# Designing a nanobody against a DUF4170 domain, mutation by mutation

The most distinctive feature of this site is a tryptophan on a target helix: a broad, flat, mostly nonpolar side chain with a positively charged arginine next to it. Alongside runs the edge of a β-strand, and beyond that a loop rich in backbone groups. The target is a DUF4170 domain-containing protein from Sphingomonadaceae, and the binder is a nanobody.

Target sequence: MSKMHLVFGGRVTDPRGLDYGDLSKIDVVGFFPDYKSAENAWRGAAQRTVDDAEMKYVIVHLHKLLEPDLD

Starting nanobody: EVQLVESGGGLVQAGGSLRLSCAASGFSIINLDAYWYRQAPGKEREWVAAISHVGGPWYADSVKGRFTISRDNSKNTVYLQMNSLKPEDTAVYYCNVDNGHDLDNPWSYWGQGTQVTVSS

Co-folded model of the target and the binder:
Amino acid sequence: MSKMHLVFGGRVTDPRGLDYGDLSKIDVVGFFPDYKSAENAWRGAAQRTVDDAEMKYVIVHLHKLLEPDLD
Amino acid sequence: EVQLVESGGGLVQAGGSLRLSCAASGFSIINLDAYWYRQAPGKEREWVAAISHVGGPWYADSVKGRFTISRDNSKNTVYLQMNSLKPEDTAVYYCNVDNGHDLDNPWSYWGQGTQVTVSS
């Protein structure tokens, strides 16, 4: 079953967090139909920028935002 | 069983060197970021160094140029090479790994620590 995932990254000021210093320069890698494809893209983006230790890429399970809460 | 075990600590004279190891078992570190922290008696735990899952290193200013973090994914192990040690480096050193890249299912795991004592 396809579930939308988003991969993006950018320059952070602290390796322990996601405090992106310039939101206008976020690298949006793309949207992916499952976690495995998102993980492959995430790893690939991080590998391409490995010489810039300040770049940090993350995966968002965007499909969870699109699903309604059932109370 | 998941374990994260630090080793390589000990007593060393000021100016000396030690190499700490942090070995993971029961899970792979290949996609994880890794960190070294330290805590001296009576002080708060402080961050020392980080290495990304692809090998990008970061250092606290207090250790920059003296410590080197590295990883060997084939041995499922993270290292901290500590050179030019000072008495103020005396602390218990903790290894930490996390999957903070997964914003919806983050977790982290800590080792039990290894003592480093630097005599003047």
């Amino acid at each position: 079953m396809s579930k939308m995932h988003l991969v993006f990254g950018g320059r952070v000021t602290d390796p322990r967090g996601l405090d992106y210093g310039d939101l206008s320069k976020i690298d949006v890698v793309g949207f992916f139909p499952d976690y495995k494809s998102a993980e492959n893209a995430w790893r690939g983006a991080a590998q391409r920028t490995v010489d810039d230790a300040e770049m940090k890429y993350v995966i968002v399970h965007l499909h969870k935002l699109l699903e309604p809460d059932l109370d | 069983e998941v374990q994260l075990v630090e080793s390589g600590g000990g007593l060393v004279q000021a100016g000396g060197s030690l190499r700490l190891s942090c070995a993971a078992s029961g899970f792979s570190i290949i996609n994880l970021d890794a960190y070294w922290y330290r805590q001296a008696p009576g002080k708060e735990r402080e961050w020392v160094a980080a290495i990304s899952h692809v090998g990008g290193p970061w250092y606290a200013d207090s250790v920059k140029g003296r410590f080197t973090i590295s990883r060997d994914n084939s041995k499922n192990t993270v290292y901290l090479q500590m050179n030019s040690l000072k008495p103020e480096d005396t602390a218990v050193y903790y290894c930490n790994v996390d999957n903070g890249h997964d914003l919806d299912n983050p977790w982290s795991y800590w080792g039990q620590g290894t003592q480093v004592t630097v005599s003047s």

Residues are numbered sequentially along each chain as shown, not by an antibody scheme. The tryptophan is the target's W42, its neighbor is R43, and the strand runs from K56 to H61. In the starting design, CDR1 and CDR2 cover the helix and the loop around P15, while CDR3 lies along the strand and pairs with I59, backbone to backbone.

The structures are computed, and so are the outcomes: each effect reported here reflects how a structure prediction model scores the interface, not a measurement. Each mutant is built on the current lead, which changes only when a mutant ranks higher.

## N31L/V54F/D104H

This mutant changes all three CDRs, and it ranks lower than the starting design. In the lead, the binder's N31 hydrogen-bonds to the target's E39 and R43 and touches W42, V54 sits against A46, Q47 and V50, and D104 bonds to the backbone of H61 beside K64. The model cannot place the mutant with confidence, so its new contacts are unknown. One plausible factor is that leucine at 31 cannot make side-chain hydrogen bonds. The starting design stays in the lead.

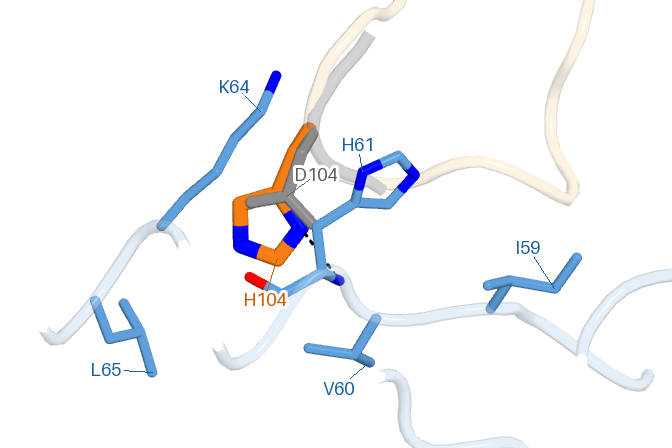
D104H near target residues I59, V60, H61, K64 and L65, with the old side chain in gray, the new one in orange and the target in blue. These views use one predicted model apiece and draw its polar contacts as dashes; the text follows the consensus of the predictions, so the two can differ.

## G56F

For this single CDR2 mutation, the predicted effect is neutral. G56 lies near the target's V50 and A53 with little contact, and F56 gains packing on A53. Elsewhere, the binder's N31 loses its hydrogen bond to E39, and W58 loses contact with D14 and A53. The new aromatic contact may simply be offset by those losses. The lead is unchanged.

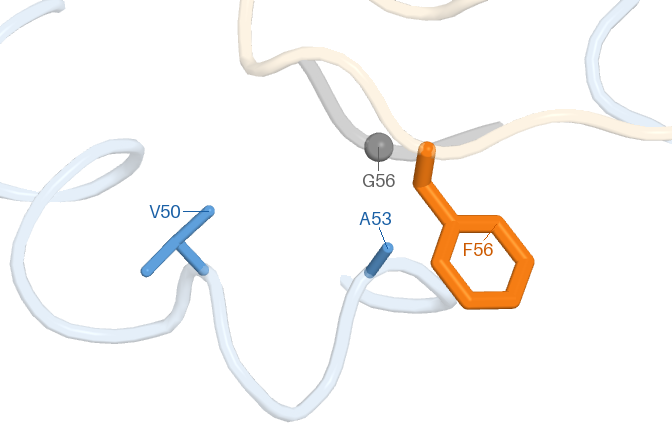
G56F beside target residues V50 and A53.

## D33N/D104R

The calculation strongly disfavors this pair. The binder's D33 lies close to the target's K56, and D104 bonds to the backbone of H61 while touching K64. Both mutations remove a negative charge near a lysine, and D104R puts a positive one in its place, so charge repulsion is a reasonable suspect. No reliable arrangement is predicted for the mutant, and the two effects cannot be separated. The lead stands.

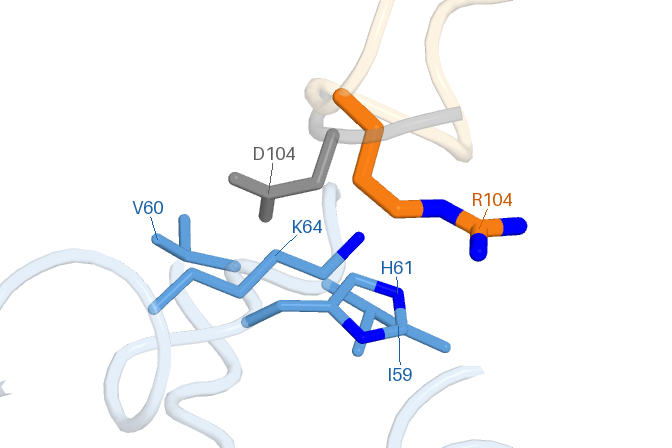
D104R near target residues I59, V60, H61 and K64.

## L103F

Swapping one large nonpolar side chain for another in CDR3 is predicted to be harmless, with no real change in rank. L103 packs on the target's L18, V58 and V60. F103 keeps L18 and V60, loses V58, and preserves the backbone pairing with I59. Nearby, D104 gains a hydrogen bond to H61 while D102 loses its own, and H101 no longer touches I59. The similar nonpolar character probably explains the tolerance. The lead does not change.

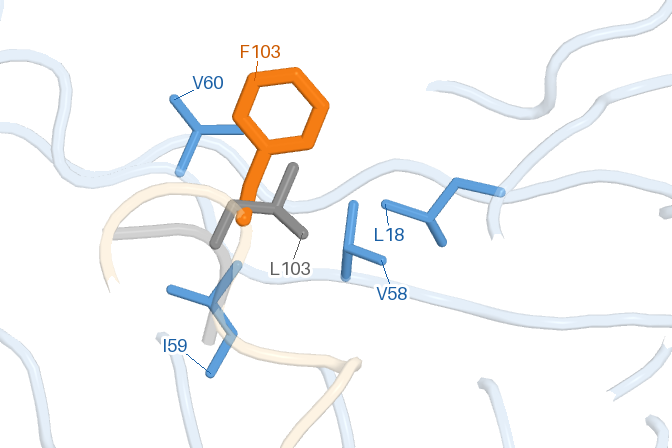
L103F among target residues L18, V58, I59 and V60.

## N31G/A50V/D102E

Together these three mutations are predicted to be very harmful. N31 bonds to the target's E39 and R43, A50 rests on P15, and D102 both bonds to and packs on H61. D102E keeps the charge on a longer side chain, A50V adds bulk, and N31G removes the side chain altogether. That last change would give up the polar contacts at E39 and R43, which may contribute, but without a confident model no single mutation can be blamed. The lead holds.

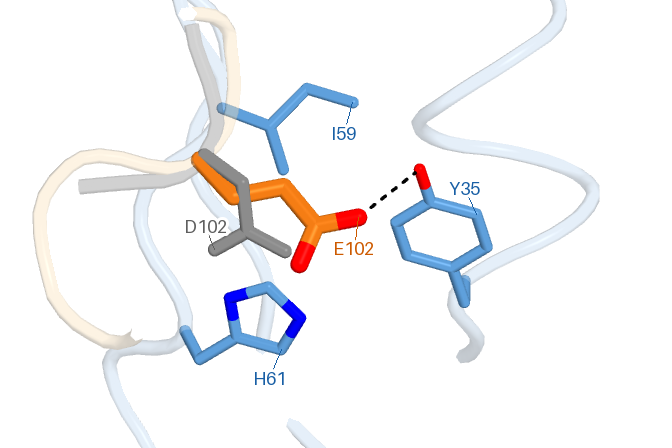
D102E near target residues Y35, I59 and H61.

## H53L/H101E

This double mutant ranks far lower. The binder's H53 and H101 both pack on the target's W42; H53 also reaches A46, while H101 touches I59 and pairs with its backbone. H101E would set a negative charge against the largely nonpolar surface of W42 and I59, a likely penalty. The predicted complex is too uncertain to show what either new side chain does. The lead is kept.

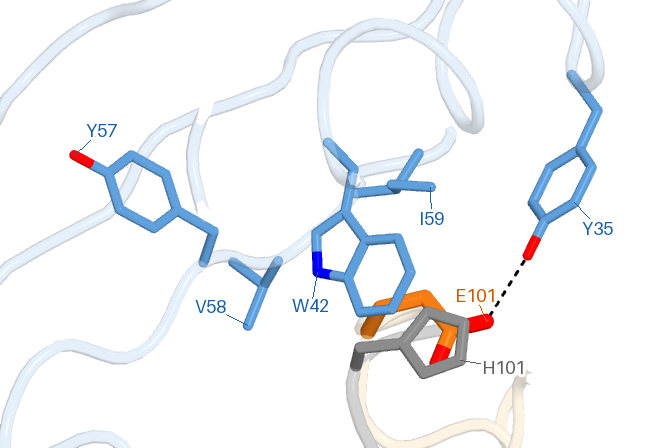
H101E near target residues Y35, W42, Y57, V58 and I59.

## Y35R/A50L/L103S

Predicted affinity decreases sharply with this trio. The binder's Y35 bonds to the backbone of the target's P15 and packs on R16, A50 sits on P15, and L103 fills the space by L18, V58 and V60. Serine at 103 is small and polar, a poor match for that nonpolar patch, though the other two mutations may matter as much. The mutant has no trustworthy pose, and the lead remains.

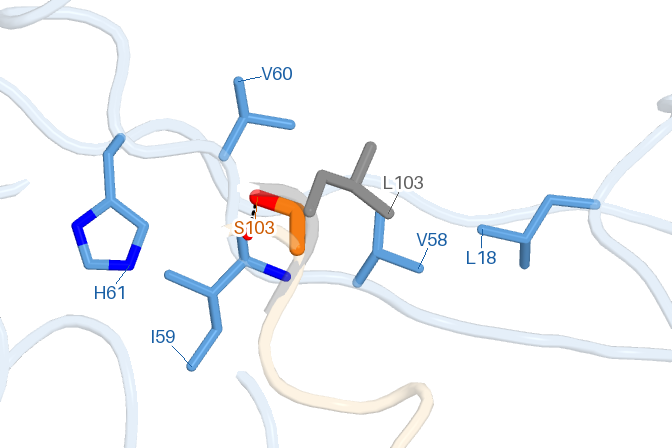
L103S near target residues L18, V58, I59, V60 and H61.

## V54L/G100Q/L103E

Here too the predicted effect is strongly negative. V54 packs on the target's A46, Q47 and V50, G100 has no steady contact, and L103 again covers L18, V58 and V60. L103E would bring a charge into that nonpolar patch, which is probably costly. V54L is a milder change on paper, but with the mutant's placement unresolved its share is unknown. The lead is not replaced.

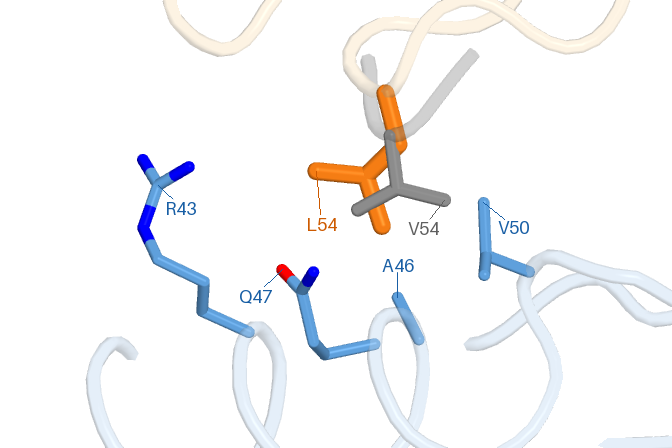
V54L near target residues R43, A46, Q47 and V50.

## H53F

This single CDR2 mutation is favored by the calculation and becomes the current lead. H53 packs on the target's W42 and A46; F53 keeps both and adds R43. Phenylalanine is aromatic and less polar than histidine, which likely suits the face of W42. Since nothing else changes, the predicted gain belongs to this mutation.

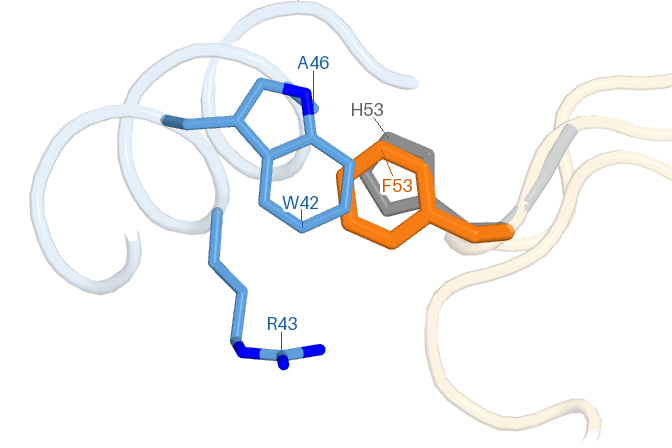
H53F against target residues W42, R43 and A46.

## Y35N

With F53 in place, the next mutation is in CDR1, and it is predicted to be harmful. The binder's Y35 uses its side chain to bond to the backbone of the target's P15 and packs on R16. N35 loses the bond and comes only loosely near R16, and the neighboring Y37 lets go of R16 as well. Asparagine is much smaller and has no ring, so it probably cannot cover the same surface. The F53 design stays in the lead.

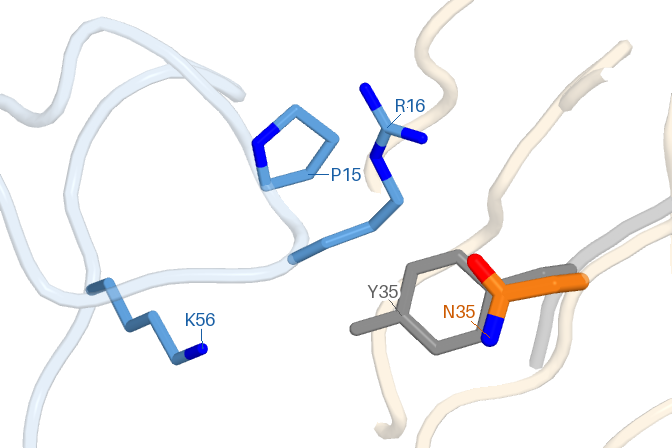
Y35N near target residues P15, R16 and K56.

## F53M/G100R

This pair ranks lower than the lead. M53 still packs on the target's W42 and R43 but loses A46. R100 bonds to the backbone of R16 and packs on L18, while L103 loses its own contact with L18. Two gains appear at K56: a salt bridge from the binder's D33 and a hydrogen bond from its Y35. The contacts alone therefore do not explain the drop; one possibility is that R100 adds positive charge where the target already has R16 and K56. The lead stays put.

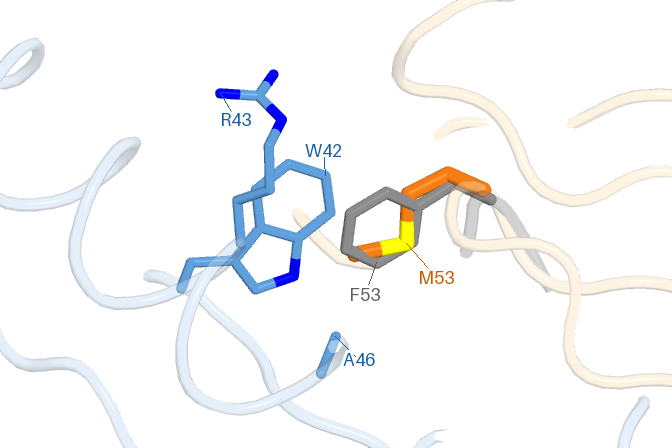
F53M against target residues W42, R43 and A46.

## D33G/F53Y/N105H

The outcome is a large predicted loss. The binder's D33 lies near the target's K56, F53 packs on W42, R43 and A46, and N105 sits at the edge of H61 and K64. F53Y keeps the ring and adds a hydroxyl group, while D33G removes a negative charge that could favor K56, a possible contributor. The model does not settle on a pose, so the blame cannot be divided. The lead is unaffected.

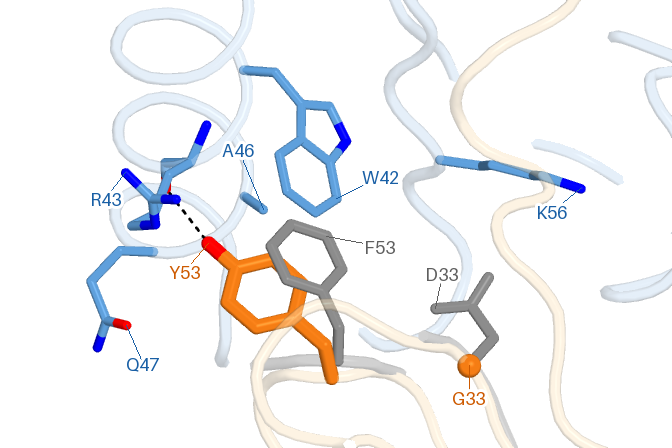
F53Y and D33G near target residues W42, R43, A46, Q47 and K56.

## D33Q/W58F/D104T

Predicted affinity decreases for this combination. W58 spreads over the target's V12, T13, D14, P15, A53 and E54, whereas F58 touches only P15 and E54, probably because its ring is smaller. Q33 gains a bond to the backbone of P15 just as the binder's Y35 loses one there. T104 packs on H61 and K64 but no longer bonds to the backbone of H61. The lead carries on as before.

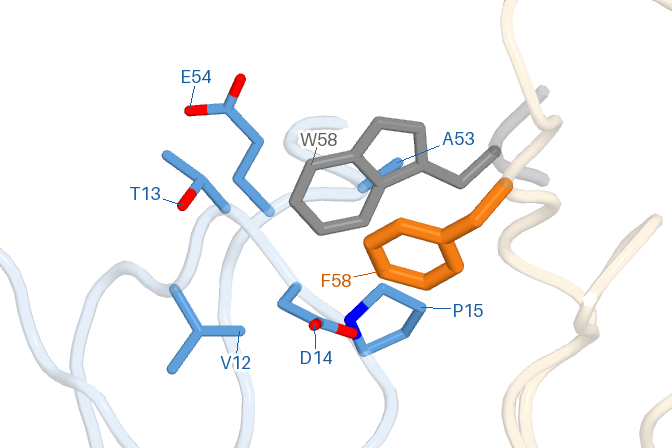
W58F near target residues V12, T13, D14, P15, A53 and E54.

## G56R/D104L

The calculation disfavors this mutant. R56 remains only loosely near the target's V50, A53 and E54, so its long side chain finds no firm contact. L104 packs on H61 and K64 but gives up the bond to the H61 backbone, as expected of a side chain that cannot hydrogen-bond. The binder's Y37 also loses R16, and W58 loses V12. The lead does not move.

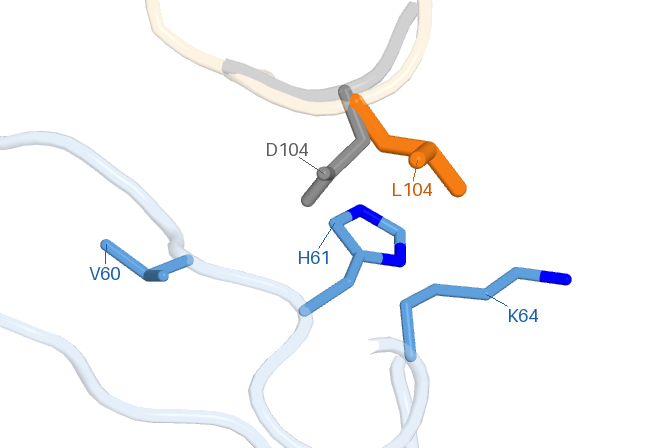
D104L near target residues V60, H61 and K64.

## G100S/H101G

This neighboring pair in CDR3 ranks higher, and both mutations enter the new lead. S100 gains a hydrogen bond to the target's K56. G101 gives up the histidine's packing on W42 but keeps the backbone pairing with I59, and the backbone of the binder's I30 gains a bond to R43. The new polar contacts may outweigh the lost packing, though the two mutations are not tested apart.

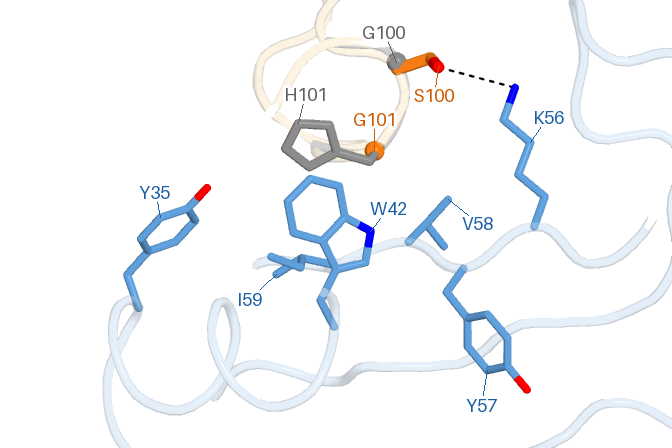
H101G and G100S near target residues Y35, W42, K56, Y57, V58 and I59.

## L103N

Tested alone on the new lead, this mutation has a negative predicted effect. N103 keeps the backbone pairing with the target's I59 and some packing on V60, but loses L18 and V58. The binder's D102 gains a bond to the target's Y35, while D104 loses its bond to the H61 backbone. A polar side chain is probably a poor substitute for leucine in this nonpolar patch. The lead keeps L103.

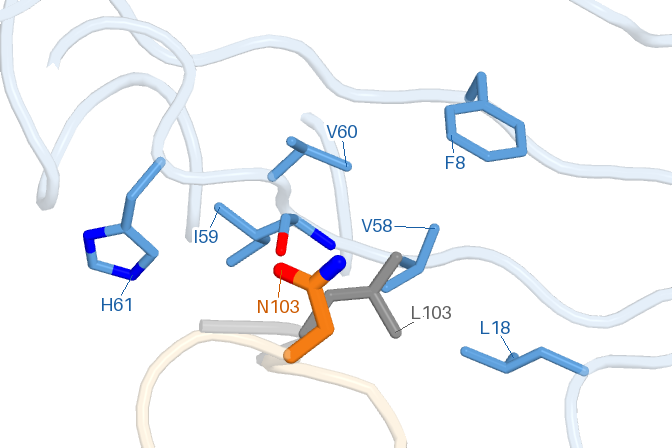
L103N near target residues F8, L18, V58, I59, V60 and H61.

## A50L/G101V/D104L

This triple mutant ranks far below the lead. L50 packs on the target's P15 and R16, and V101 touches W42 but loses the backbone pairing with I59. L104 packs on H61 and L65 without the former bond to the H61 backbone. Around P15 and R16, the binder's Y35, Y37 and W47 each lose a contact. The added nonpolar packing probably does not make up for the lost hydrogen bonds, but the mutations cannot be ranked against one another. The lead survives.

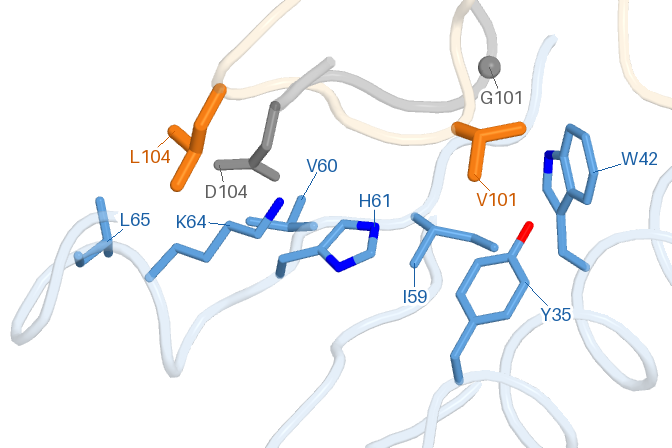
G101V and D104L near target residues Y35, W42, I59, V60, H61, K64 and L65.

## G56S/S100N/P106R

The predicted effect is positive, and all three mutations are carried into the new lead. S56 hydrogen-bonds to the backbone of the target's V50 and packs on V50 and A53, where glycine made little contact. N100 loses the serine's bond to K56 and stays only loosely near K56 and V58; R106, like the proline before it, has no steady contact. S56 therefore offers the clearest explanation, since it is small and polar, but its effect is not isolated.

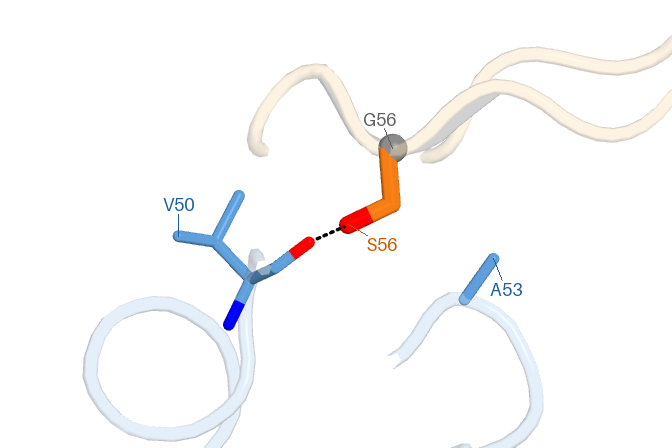
G56S beside target residues V50 and A53.

## F53L/G101P

This pair is predicted to be very harmful. F53 packs on the target's W42, R43 and A46, and G101 pairs with the backbone of I59. Leucine has no aromatic ring, and proline's backbone lacks an N–H group, which may disrupt that pairing. The mutant gets no confident placement, so the two effects stay entangled. The lead remains the G56S/S100N/P106R design.

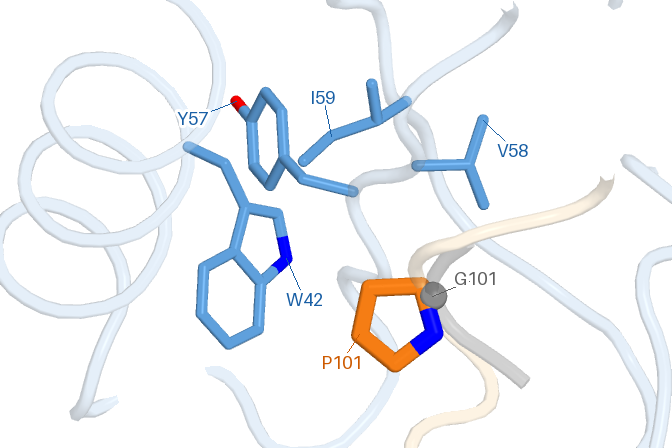
G101P near target residues W42, Y57, V58 and I59.

## The best design

That lead is the overall best, and it ranks far higher than the starting nanobody. It carries H53F, G56S, G100N, H101G and P106R.

Final nanobody: EVQLVESGGGLVQAGGSLRLSCAASGFSIINLDAYWYRQAPGKEREWVAAISFVGSPWYADSVKGRFTISRDNSKNTVYLQMNSLKPEDTAVYYCNVDNNGDLDNRWSYWGQGTQVTVSS

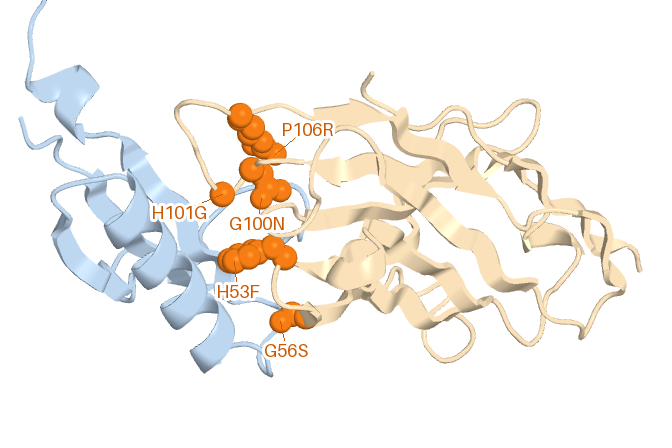
The whole final complex, with the target in pale blue, the binder in pale orange and the side chains that differ from the start shown as orange spheres.

## What this target wants from a binder

The predictions favor an aromatic, nonpolar side chain at binder position 53, facing the target's W42, R43 and A46. Phenylalanine beats histidine in a direct comparison; leucine, methionine and tyrosine appear only in losing combinations. Beside it, N31 offers polar contacts to E39 and R43, and both mutants that replace it rank lower.

Around P15 and R16, keep the binder's Y35, whose loss is harmful on its own. A broad W58 also looks useful, though its replacement was tested only in company. At position 56, small and polar serine appears in a winning set, phenylalanine is neutral, and arginine falls in a losing pair.

Along the strand, position 103 wants a large nonpolar side chain: leucine and phenylalanine rank alike, and asparagine alone is worse. Position 101 should preserve the backbone pairing with I59; glycine does so in a winning pair. An acid at 104 suits the H61 backbone and nearby K64, and every mutant that replaces it ranks lower, always alongside other changes.

What to avoid, then, is polar or charged groups against L18, V58 and V60, positive charge near K56 and K64, and extra packing bought by giving up hydrogen bonds to the target's backbone. The combined mutants make these leanings rather than rules, and all of them remain predictions.